# Fitting a helical minibinder to an HD domain-containing protein

How does a small helical protein cover a surface where oily side chains lie beside charged ones? That is the problem posed by this site on an HD domain-containing protein from an Actinomycetota bacterium. Methionines, valines and isoleucines offer nonpolar packing, while arginines, a glutamate and exposed backbone groups need either water or a polar partner.

Target sequence: MLKKVQHLYRRWKAMGEGLGTVVPDDVAMTKGLLSDAEFGLWRAMSSADQVHSLQVLHIFEQLVPDATRDEKSAALLHDVAKAISPMSRMARSVATIGSFRRERWRWYRQHEVMAVEVLQRVGSSQRTIELVRRSAQDVVALRLYEADDSV

Starting binder, 74 residues: SLAELFRAASKAIPEILKDASPSDEEIVRQLRRRLMDILRKNADDSDEEYLDSYVDFVVLVVKIMLERRREAQQ

Backbone model:
């Protein structure tokens, strides 16, 4: 499994995708796979994060050719937490309008918790969400995590 | 970039909150308008199609934060 994943990653890079750009065909495929709201999240990610998500999806599809749409969506959206990492300054601004318990303030600064909340609000399936938060442990989930860890 | 929008939101929120007790809906409406104005002034042609996606993402994060703040006050 690890050698196959490393081989797939090297083939992906050899095709020139390591230049850090997303081509129109990838955008069209992603738009067709994700809901409109999920696509909006993906489109707001940085170019580097978009490329990373496509690399993960490519490897995942080779490992699990019959992956469902919700499982493929998780590959594309698994790093949405990185897109909201700057929110700590914004959370401080929201907190200044009143007293805030330290516990709940820390919650707002946890990128992982915010990413789950964002996915819930855009209507992502429970399957997509559990894969993004890495709470699922079935064989398909483990293949996705292996793909993600290899890139 | 999205990081620039989060920084712009950080500056705008205190200004919006100067009004006495604005509703969460009013905060979101004013924030969306301000962020869209900033993007329209600075957008190049290649990003214009997706400007709404950037603003929608930041606004969604702010909506969640406002809801959690309100719940913490209960």
């Amino acid at each position: 499994m690890l050698k196959k994943v490393q081989h797939l990653y090297r083939r992906w890079k050899a095709m020139g995708e390591g230049l850090g750009t997303v081509v129109p065909d990838d955008v069209a495929m992603t738009k067709g796979l994700l809901s409109d709201a999920e696509f909006g999240l993906w489109r707001a990610m940085s170019s580097a994060d978009q490329v990373h998500s496509l690399q993960v999806l490519h490897i995942f599809e080779q490992l699990v050719p019959d992956a469902t749409r919700d499982e493929k969506s998780a590959a594309l959206l698994h790093d949405v937490a990185k897109a909201i990492s700057p929110m700590s300054r914004m959370a401080r601004s929201v907190a200044t309008i009143g007293s805030f318990r330290r516990e709940r303030w820390r919650w707002y600064r946890q990128h992982e918790v915010m990413a789950v909340e964002v996915l819930q609000r855009v209507g992502s399936s429970q399957r997509t969400i559990e894969l993004v938060r890495r709470s699922a442990q079935d064989v398909v989930a483990l293949r996705l995590y292996e793909a993600d860890d290899s890139v | 970039s999205l990081a620039e929008l989060f920084r712009a939101a950080s500056k705008a929120i205190p200004e919006i909150l100067k009004d006495a007790s604005p509703s969460d809906e009013e905060i979101v409406r004013q924030l969306r308008r301000r962020l869209m104005d900033i993007l329209r002034k600075n957008a190049d042609d290649s990003d214009e199609e997706y400007l709404d996606s950037y603003v929608d993402f930041v606004v969604l994060v702010v909506k969640i934060m406002l809801e959690r703040r309100r719940e913490a006050q209960q």

All structures and binding outcomes here are computational estimates, and none has been measured. The binder meets the target through its first and third helices. Each round mutates the baseline, meaning the best design so far, and is judged against it.

## Helix 3 and the surface around target R121

Q: Give me a call on L60→V: keep, cut, or indifferent?

A: Cut; predicted binding worsens sharply. Binder L60, on helix 3, rests against target V118 and R121. Valine is shorter and less comfortable in a helix, so lost reach or stability may be responsible, but the variant cannot be placed reliably enough to tell.

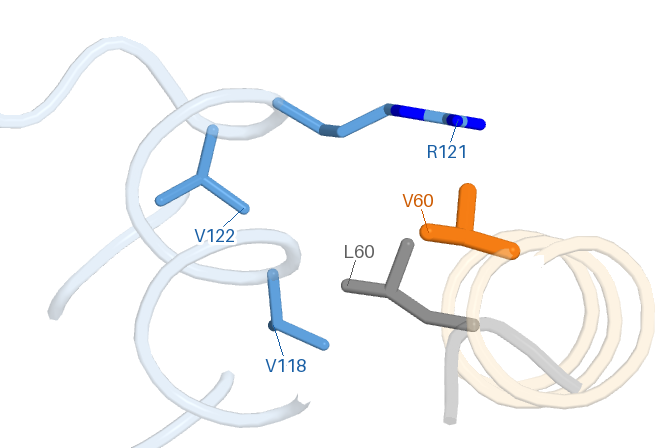
L60→V near target V118, R121 and V122, with the old side chain gray, the new one orange and target residues blue. Here and below, any dashes link polar atoms that lie close in one sampled model; the text goes by what most predictions agree on, which may be fewer bonds.

Q: Does I64→T reduce the binder's predicted affinity?

A: Yes, modelled affinity falls steeply. One turn along helix 3, I64 nestles among target M114, E117, V118 and R121. Threonine probably covers less of this patch and brings a hydroxyl that is costly to bury. No dependable bound arrangement emerges.

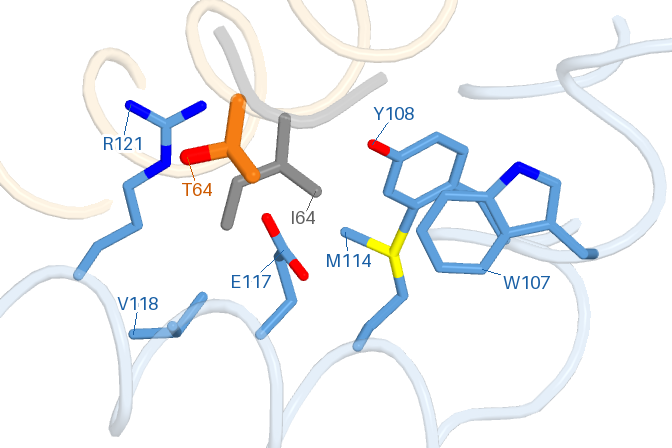
I64→T among target M114, E117, V118 and R121.

Q: Is modelled binding diminished in the F6→V/I64→E variant?

A: Yes, it is predicted to be greatly diminished. Binder F6, on helix 1, covers target I84, P86, M87 and M90. The variant shrinks that side chain and puts a charge at position 64, near target E117. Its placement is uncertain, and neither mutation can be blamed alone.

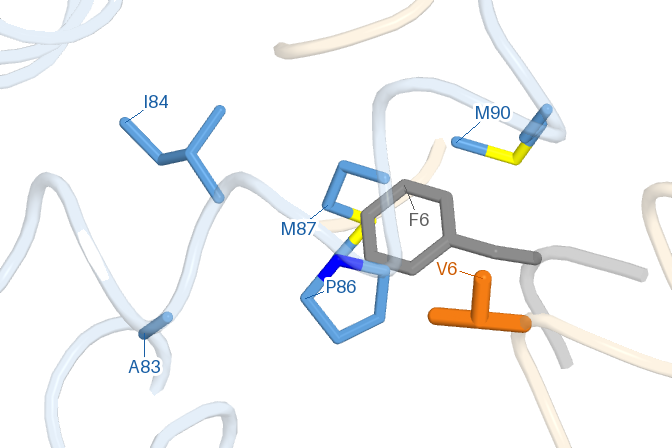
F6→V beside target I84, P86, M87 and M90.

Q: Summarise the expected binding consequence of Y54→F/E67→S.

A: Much reduced binding is expected. On helix 3, Y54 leans on target A44, and E67 forms a salt bridge with target R121. The mutations remove a hydroxyl and a negative charge. Losing the bridge is a plausible cause, though the changes come together and yield no trustworthy complex.

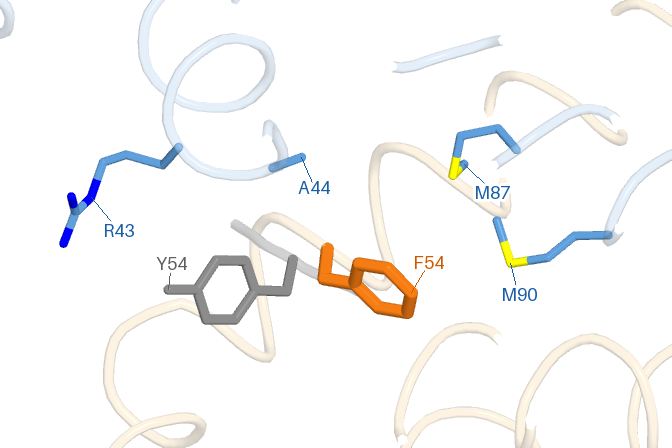
Y54→F with target R43, A44, M87 and M90.

Q: As we decide which designs to keep, should L66→I/E67→I bind worse than the baseline?

A: Yes, far worse by prediction. Binder L66 only grazes target V94, while isoleucine at 67 cannot pair with the charge of target R121. Adjacent beta-branched residues may also strain helix 3. With the docking unresolved, these explanations cannot be separated.

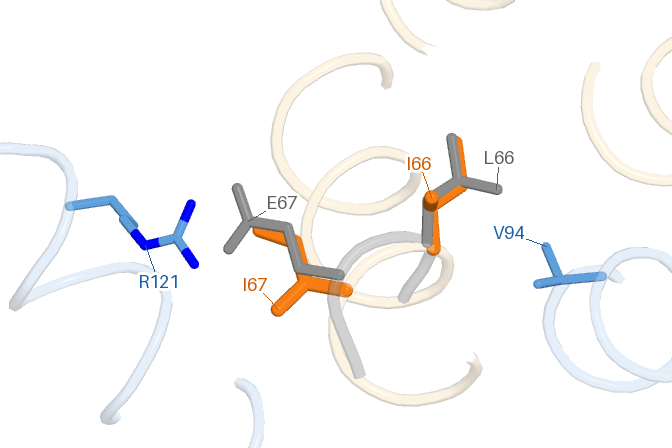
L66→I/E67→I laid onto the earlier design's pose, near target V94 and R121.

Q: Keep, cut, or indifferent: what is the call on E67→K?

A: Cut; computed binding is far worse. Lysine puts a positive charge where glutamate paired with target R121, and no convincing binding geometry remains. This single mutation implicates position 67 directly. Serine, isoleucine and lysine all lack the acid, suggesting that the salt bridge matters.

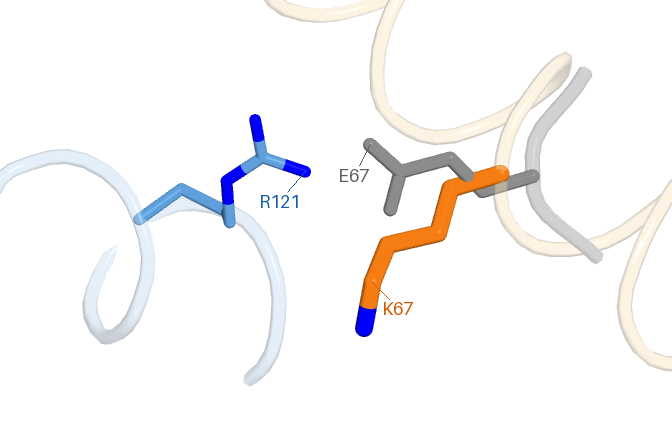
E67→K next to target R121.

## Along helices 1 and 3

Q: Does R7→A reduce modelled affinity for the target?

A: No, predicted affinity seems steady. On helix 1, R7 merely brushes target R89, and alanine has no lasting contact. Some packing disappears elsewhere, including binder S10 against target R89, apparently at little cost. The starting design remains the baseline.

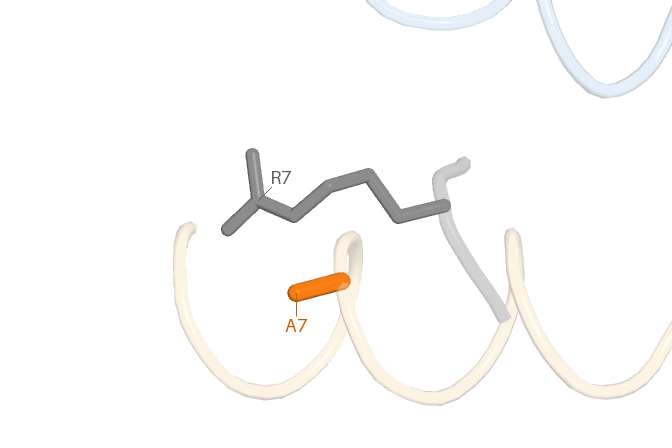
R7→A, with the old binder laid onto the new pose and no target residue close enough to draw.

Q: Is predicted binding diminished in the S53→T/I64→E variant?

A: Yes, severely so in the model. Binder S53 sits against target G40, and I64 occupies the patch around target M114 and V118. The variant has no reliable fit. Glutamate at 64 is never tested alone, but its poor showings agree with I64→T in suggesting a need for nonpolar bulk.

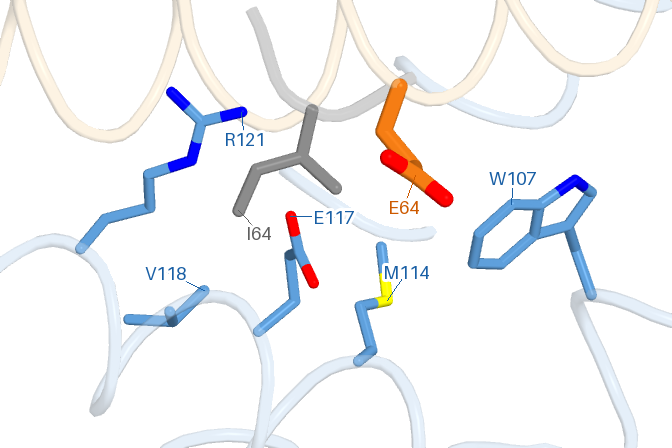
I64→E among target W107, M114, E117, V118 and R121.

Q: Summarise what A3→S does to computed binding.

A: Predicted binding is essentially unaltered. Near the start of helix 1, alanine and serine both just skim target P86, so the hydroxyl probably has little to engage. The mutation is not carried forward.

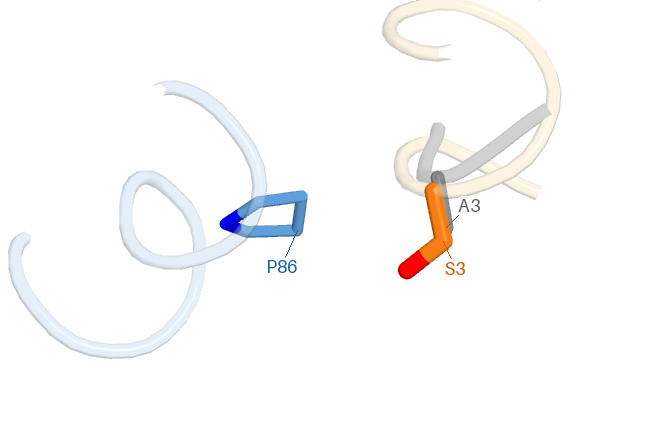
A3→S beside target P86.

## The two ends of helix 3

Q: May I ask whether R69→Y/Q73→N is expected to bind worse than the baseline?

A: No, it is expected to bind better, and it becomes the baseline. Binder R69 lies against target V94 and F100. Tyrosine instead packs against target I97, G98 and F100 and hydrogen-bonds to the I97 backbone. Binder N73 hydrogen-bonds to target S99, where Q73 has no steady partner. A ring with a polar tip plausibly suits this loop, but the credit belongs to the pair.

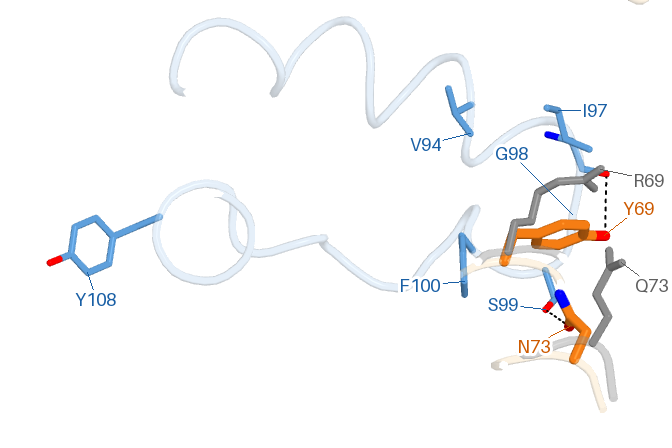
R69→Y/Q73→N with target V94, I97, G98, S99 and F100.

Q: What is your call on Y50→K: keep, cut, or indifferent?

A: Keep; predicted binding improves, and K50 joins the baseline. At the other end of helix 3, Y50 rests on target R43, whereas lysine scarcely reaches it. The contacts do not explain the gain, especially with a positive charge now near an arginine.

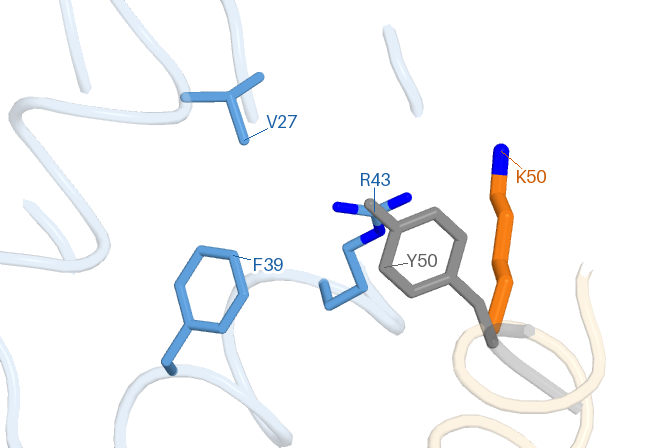
Y50→K near target V27, F39 and R43.

## Helix 1 and target P86 to M90

Q: Does R7→V lower the computed affinity?

A: No, computed affinity holds about level, so the baseline stands. Binder R7 now has no persistent target contact, and valine only glances off target R89. Together with R7→A, this suggests a tolerant position on the rim.

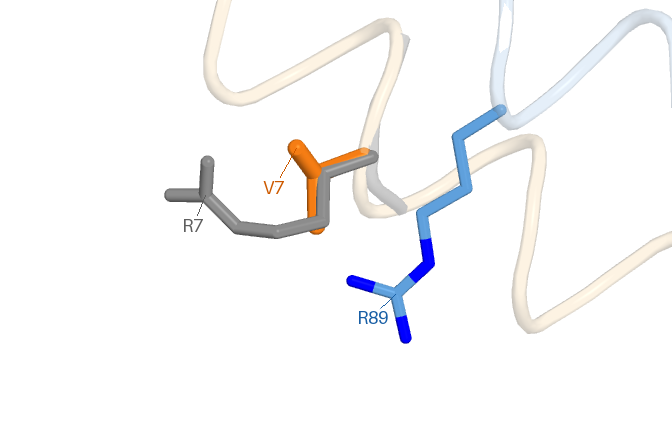
R7→V beside target R89.

Q: Is binding predicted to be diminished in the F6→S variant?

A: No; it is predicted to be enhanced, and S6 is kept. The binder's phenylalanine spans target I84, P86, M87 and M90. Serine still meets M87 and M90 and adds a hydrogen bond to the P86 backbone, while binder L2 and F57 gain packing against target M87. The bond and the repacking may outweigh the lost ring. Valine, tried earlier alongside I64→E, has no hydroxyl to offer.

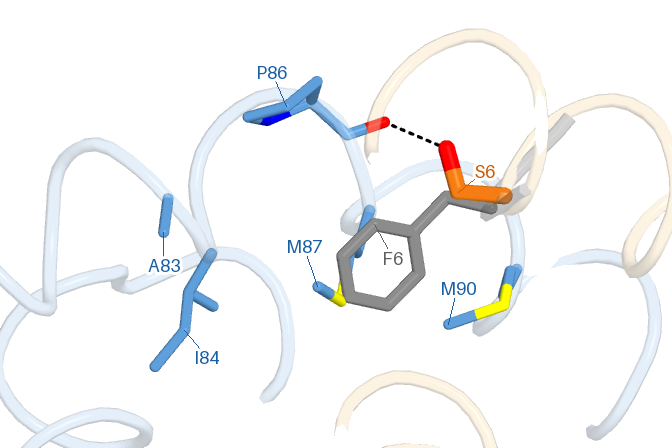
F6→S with target I84, P86, M87 and M90.

## Helix 3 beside target R104 and A44

Q: Summarise the modelled binding consequence of A72→R.

A: Predicted binding is reduced, so A72 stays. Late in helix 3, this alanine lightly touches target R104, while arginine finds no stable partner. Binder M65 and R68 also lose packing against target M114 and W107, respectively. Repulsion between the arginines may contribute.

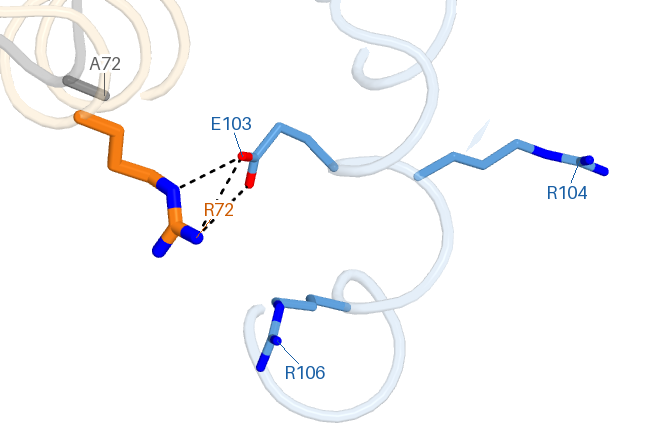
A72→R near target E103, R104 and R106.

Q: In choosing what to keep, should we expect Y54→Q to bind worse than the baseline?

A: No, it is predicted to bind better and is carried forward. Glutamine preserves tyrosine's packing against target A44 and adds a hydrogen bond to that residue's backbone. Nearby, binder K50 gains a hydrogen bond to the target M45 backbone, and binder S53 reaches A44. A flexible amide seems to match these backbone groups better than a rigid ring.

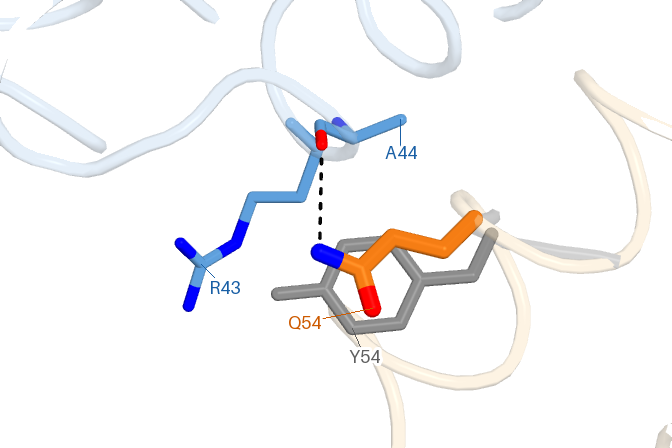
Y54→Q beside target R43 and A44.

## The middle of helix 1 and the surface around target V94

Q: Give me a call on K11→E: keep, cut, or indifferent?

A: Indifferent; modelled binding is flat, and K11 stays. Neither side chain at this helix 1 position holds a target contact, which probably explains why reversing the charge matters so little. New backbone hydrogen bonds near the end of helix 3 bring no clear benefit.

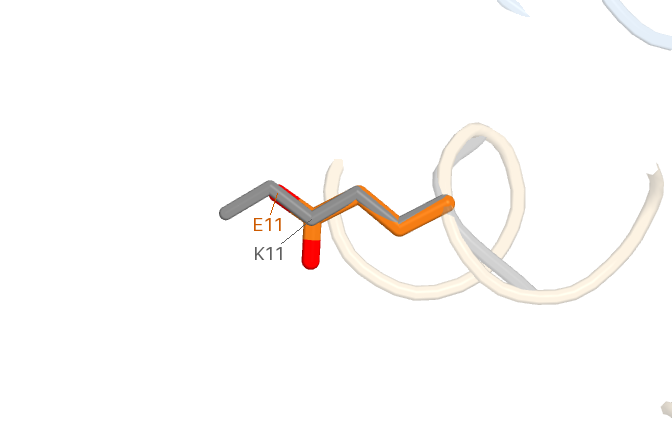
K11→E, with no target residue close enough to draw.

Q: Does I13→L/M65→I reduce the expected affinity?

A: Yes, predicted affinity decreases, and the pair is dropped. Binder I13 touches target S93 and V94, but leucine keeps only V94. On helix 3, isoleucine at 65 retains target A91 and V94 while trading M90 and W107 for M114. The backbone hydrogen bond between binder S10 and target S93 also goes. Both swaps stay nonpolar, so shape probably matters, though either could be responsible.

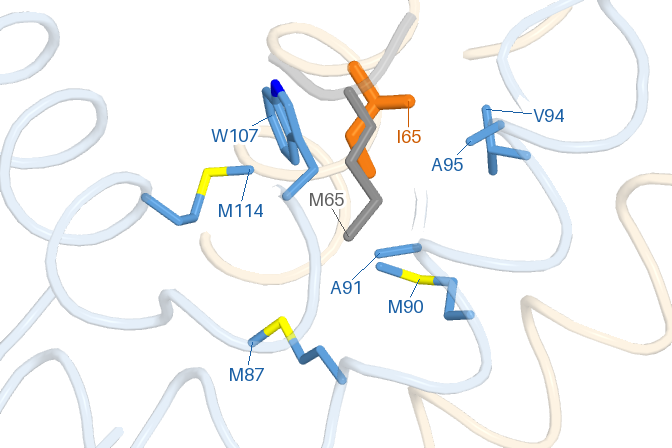
M65→I among target M90, A91, V94, W107 and M114.

## The patch around target G40 and A44

Q: Is computed binding diminished in the L2→A variant?

A: Yes, the prediction is weaker binding, so L2 stays. At the tip of helix 1, leucine bridges target A44, A83 and M87, whereas alanine hardly reaches A83. Binder K50 and Q54 also lose their hydrogen bonds to the target backbone, suggesting that leucine helps seat this whole corner.

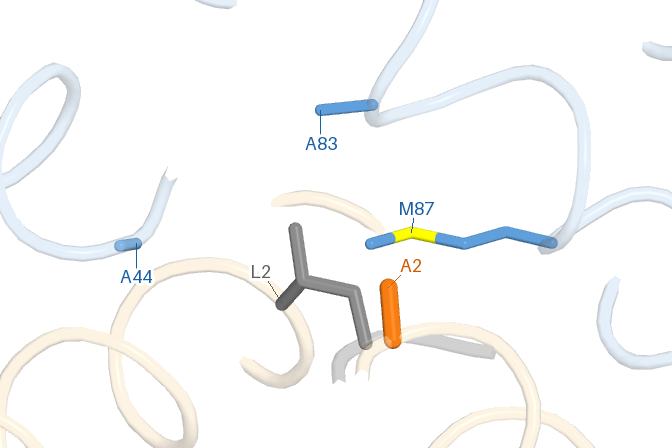
L2→A with target A44, A83 and M87.

Q: Summarise the predicted effect of S53→N on binding.

A: Modelled binding is about the same, and the baseline is retained. On helix 3, serine and asparagine both lie against target G40, R43 and A44. The larger amide appears to fit without adding a useful interaction.

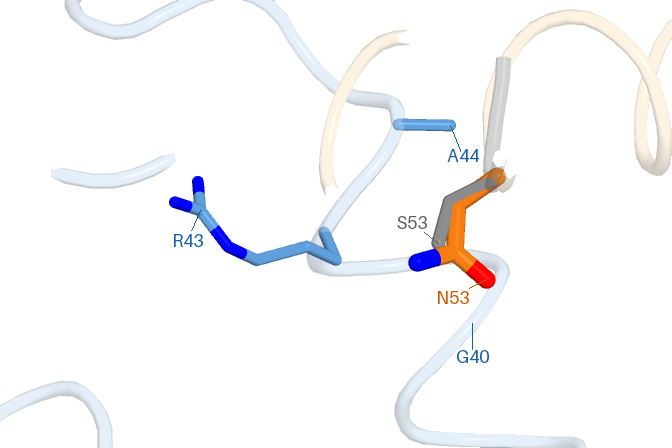
S53→N beside target G40, R43 and A44.

## The whole interface

The best design carries F6→S/Y50→K/Y54→Q/R69→Y/Q73→N. It is predicted to bind far better than the start, and its interface is modelled with confidence.

Final sequence: SLAELSRAASKAIPEILKDASPSDEEIVRQLRRRLMDILRKNADDSDEEKLDSQVDFVVLVVKIMLERYREANQ

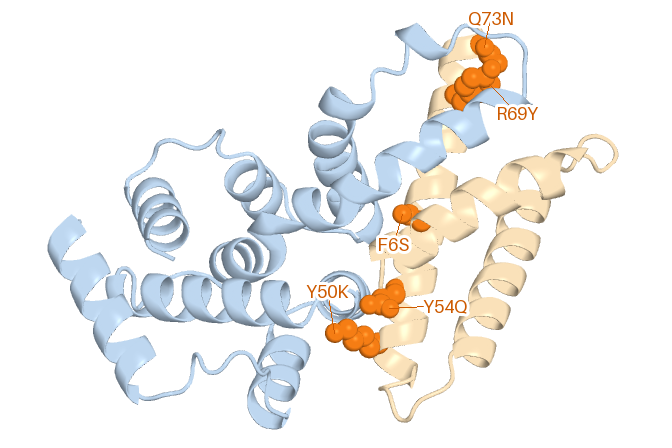
The final complex, with the target pale blue, the binder pale orange and side chains that differ from the start as orange spheres.

The predictions favor a nonpolar stripe on binder helix 3 with an acid beside it. L60 and I64 pack near target R121, and E67 pairs with its charge. Single mutations at each of these positions are very costly. Binder F57 and V61 extend the stripe and R68 pairs with target E117, though these go untested. A large nonpolar residue is favored at binder position 2, and I13 and M65 are preferred, as a pair, around target V94.

Around this core, the predictions favor side chains that hydrogen-bond to the target backbone: binder S6 to P86, Q54 to A44, and K50 to M45, although that last bond appears only after lysine's benefit does. Binder Y69, supported only together with N73, bonds to the target G98 backbone in the final model, and both residues rest against target F100.

Binder positions 3, 7 and 11 tolerate the substitutions tried, and 53 accepts asparagine. The predictions argue against shortening L2 or L60, making position 64 polar, giving up the negative charge at 67, or placing arginine at 72 near target R104.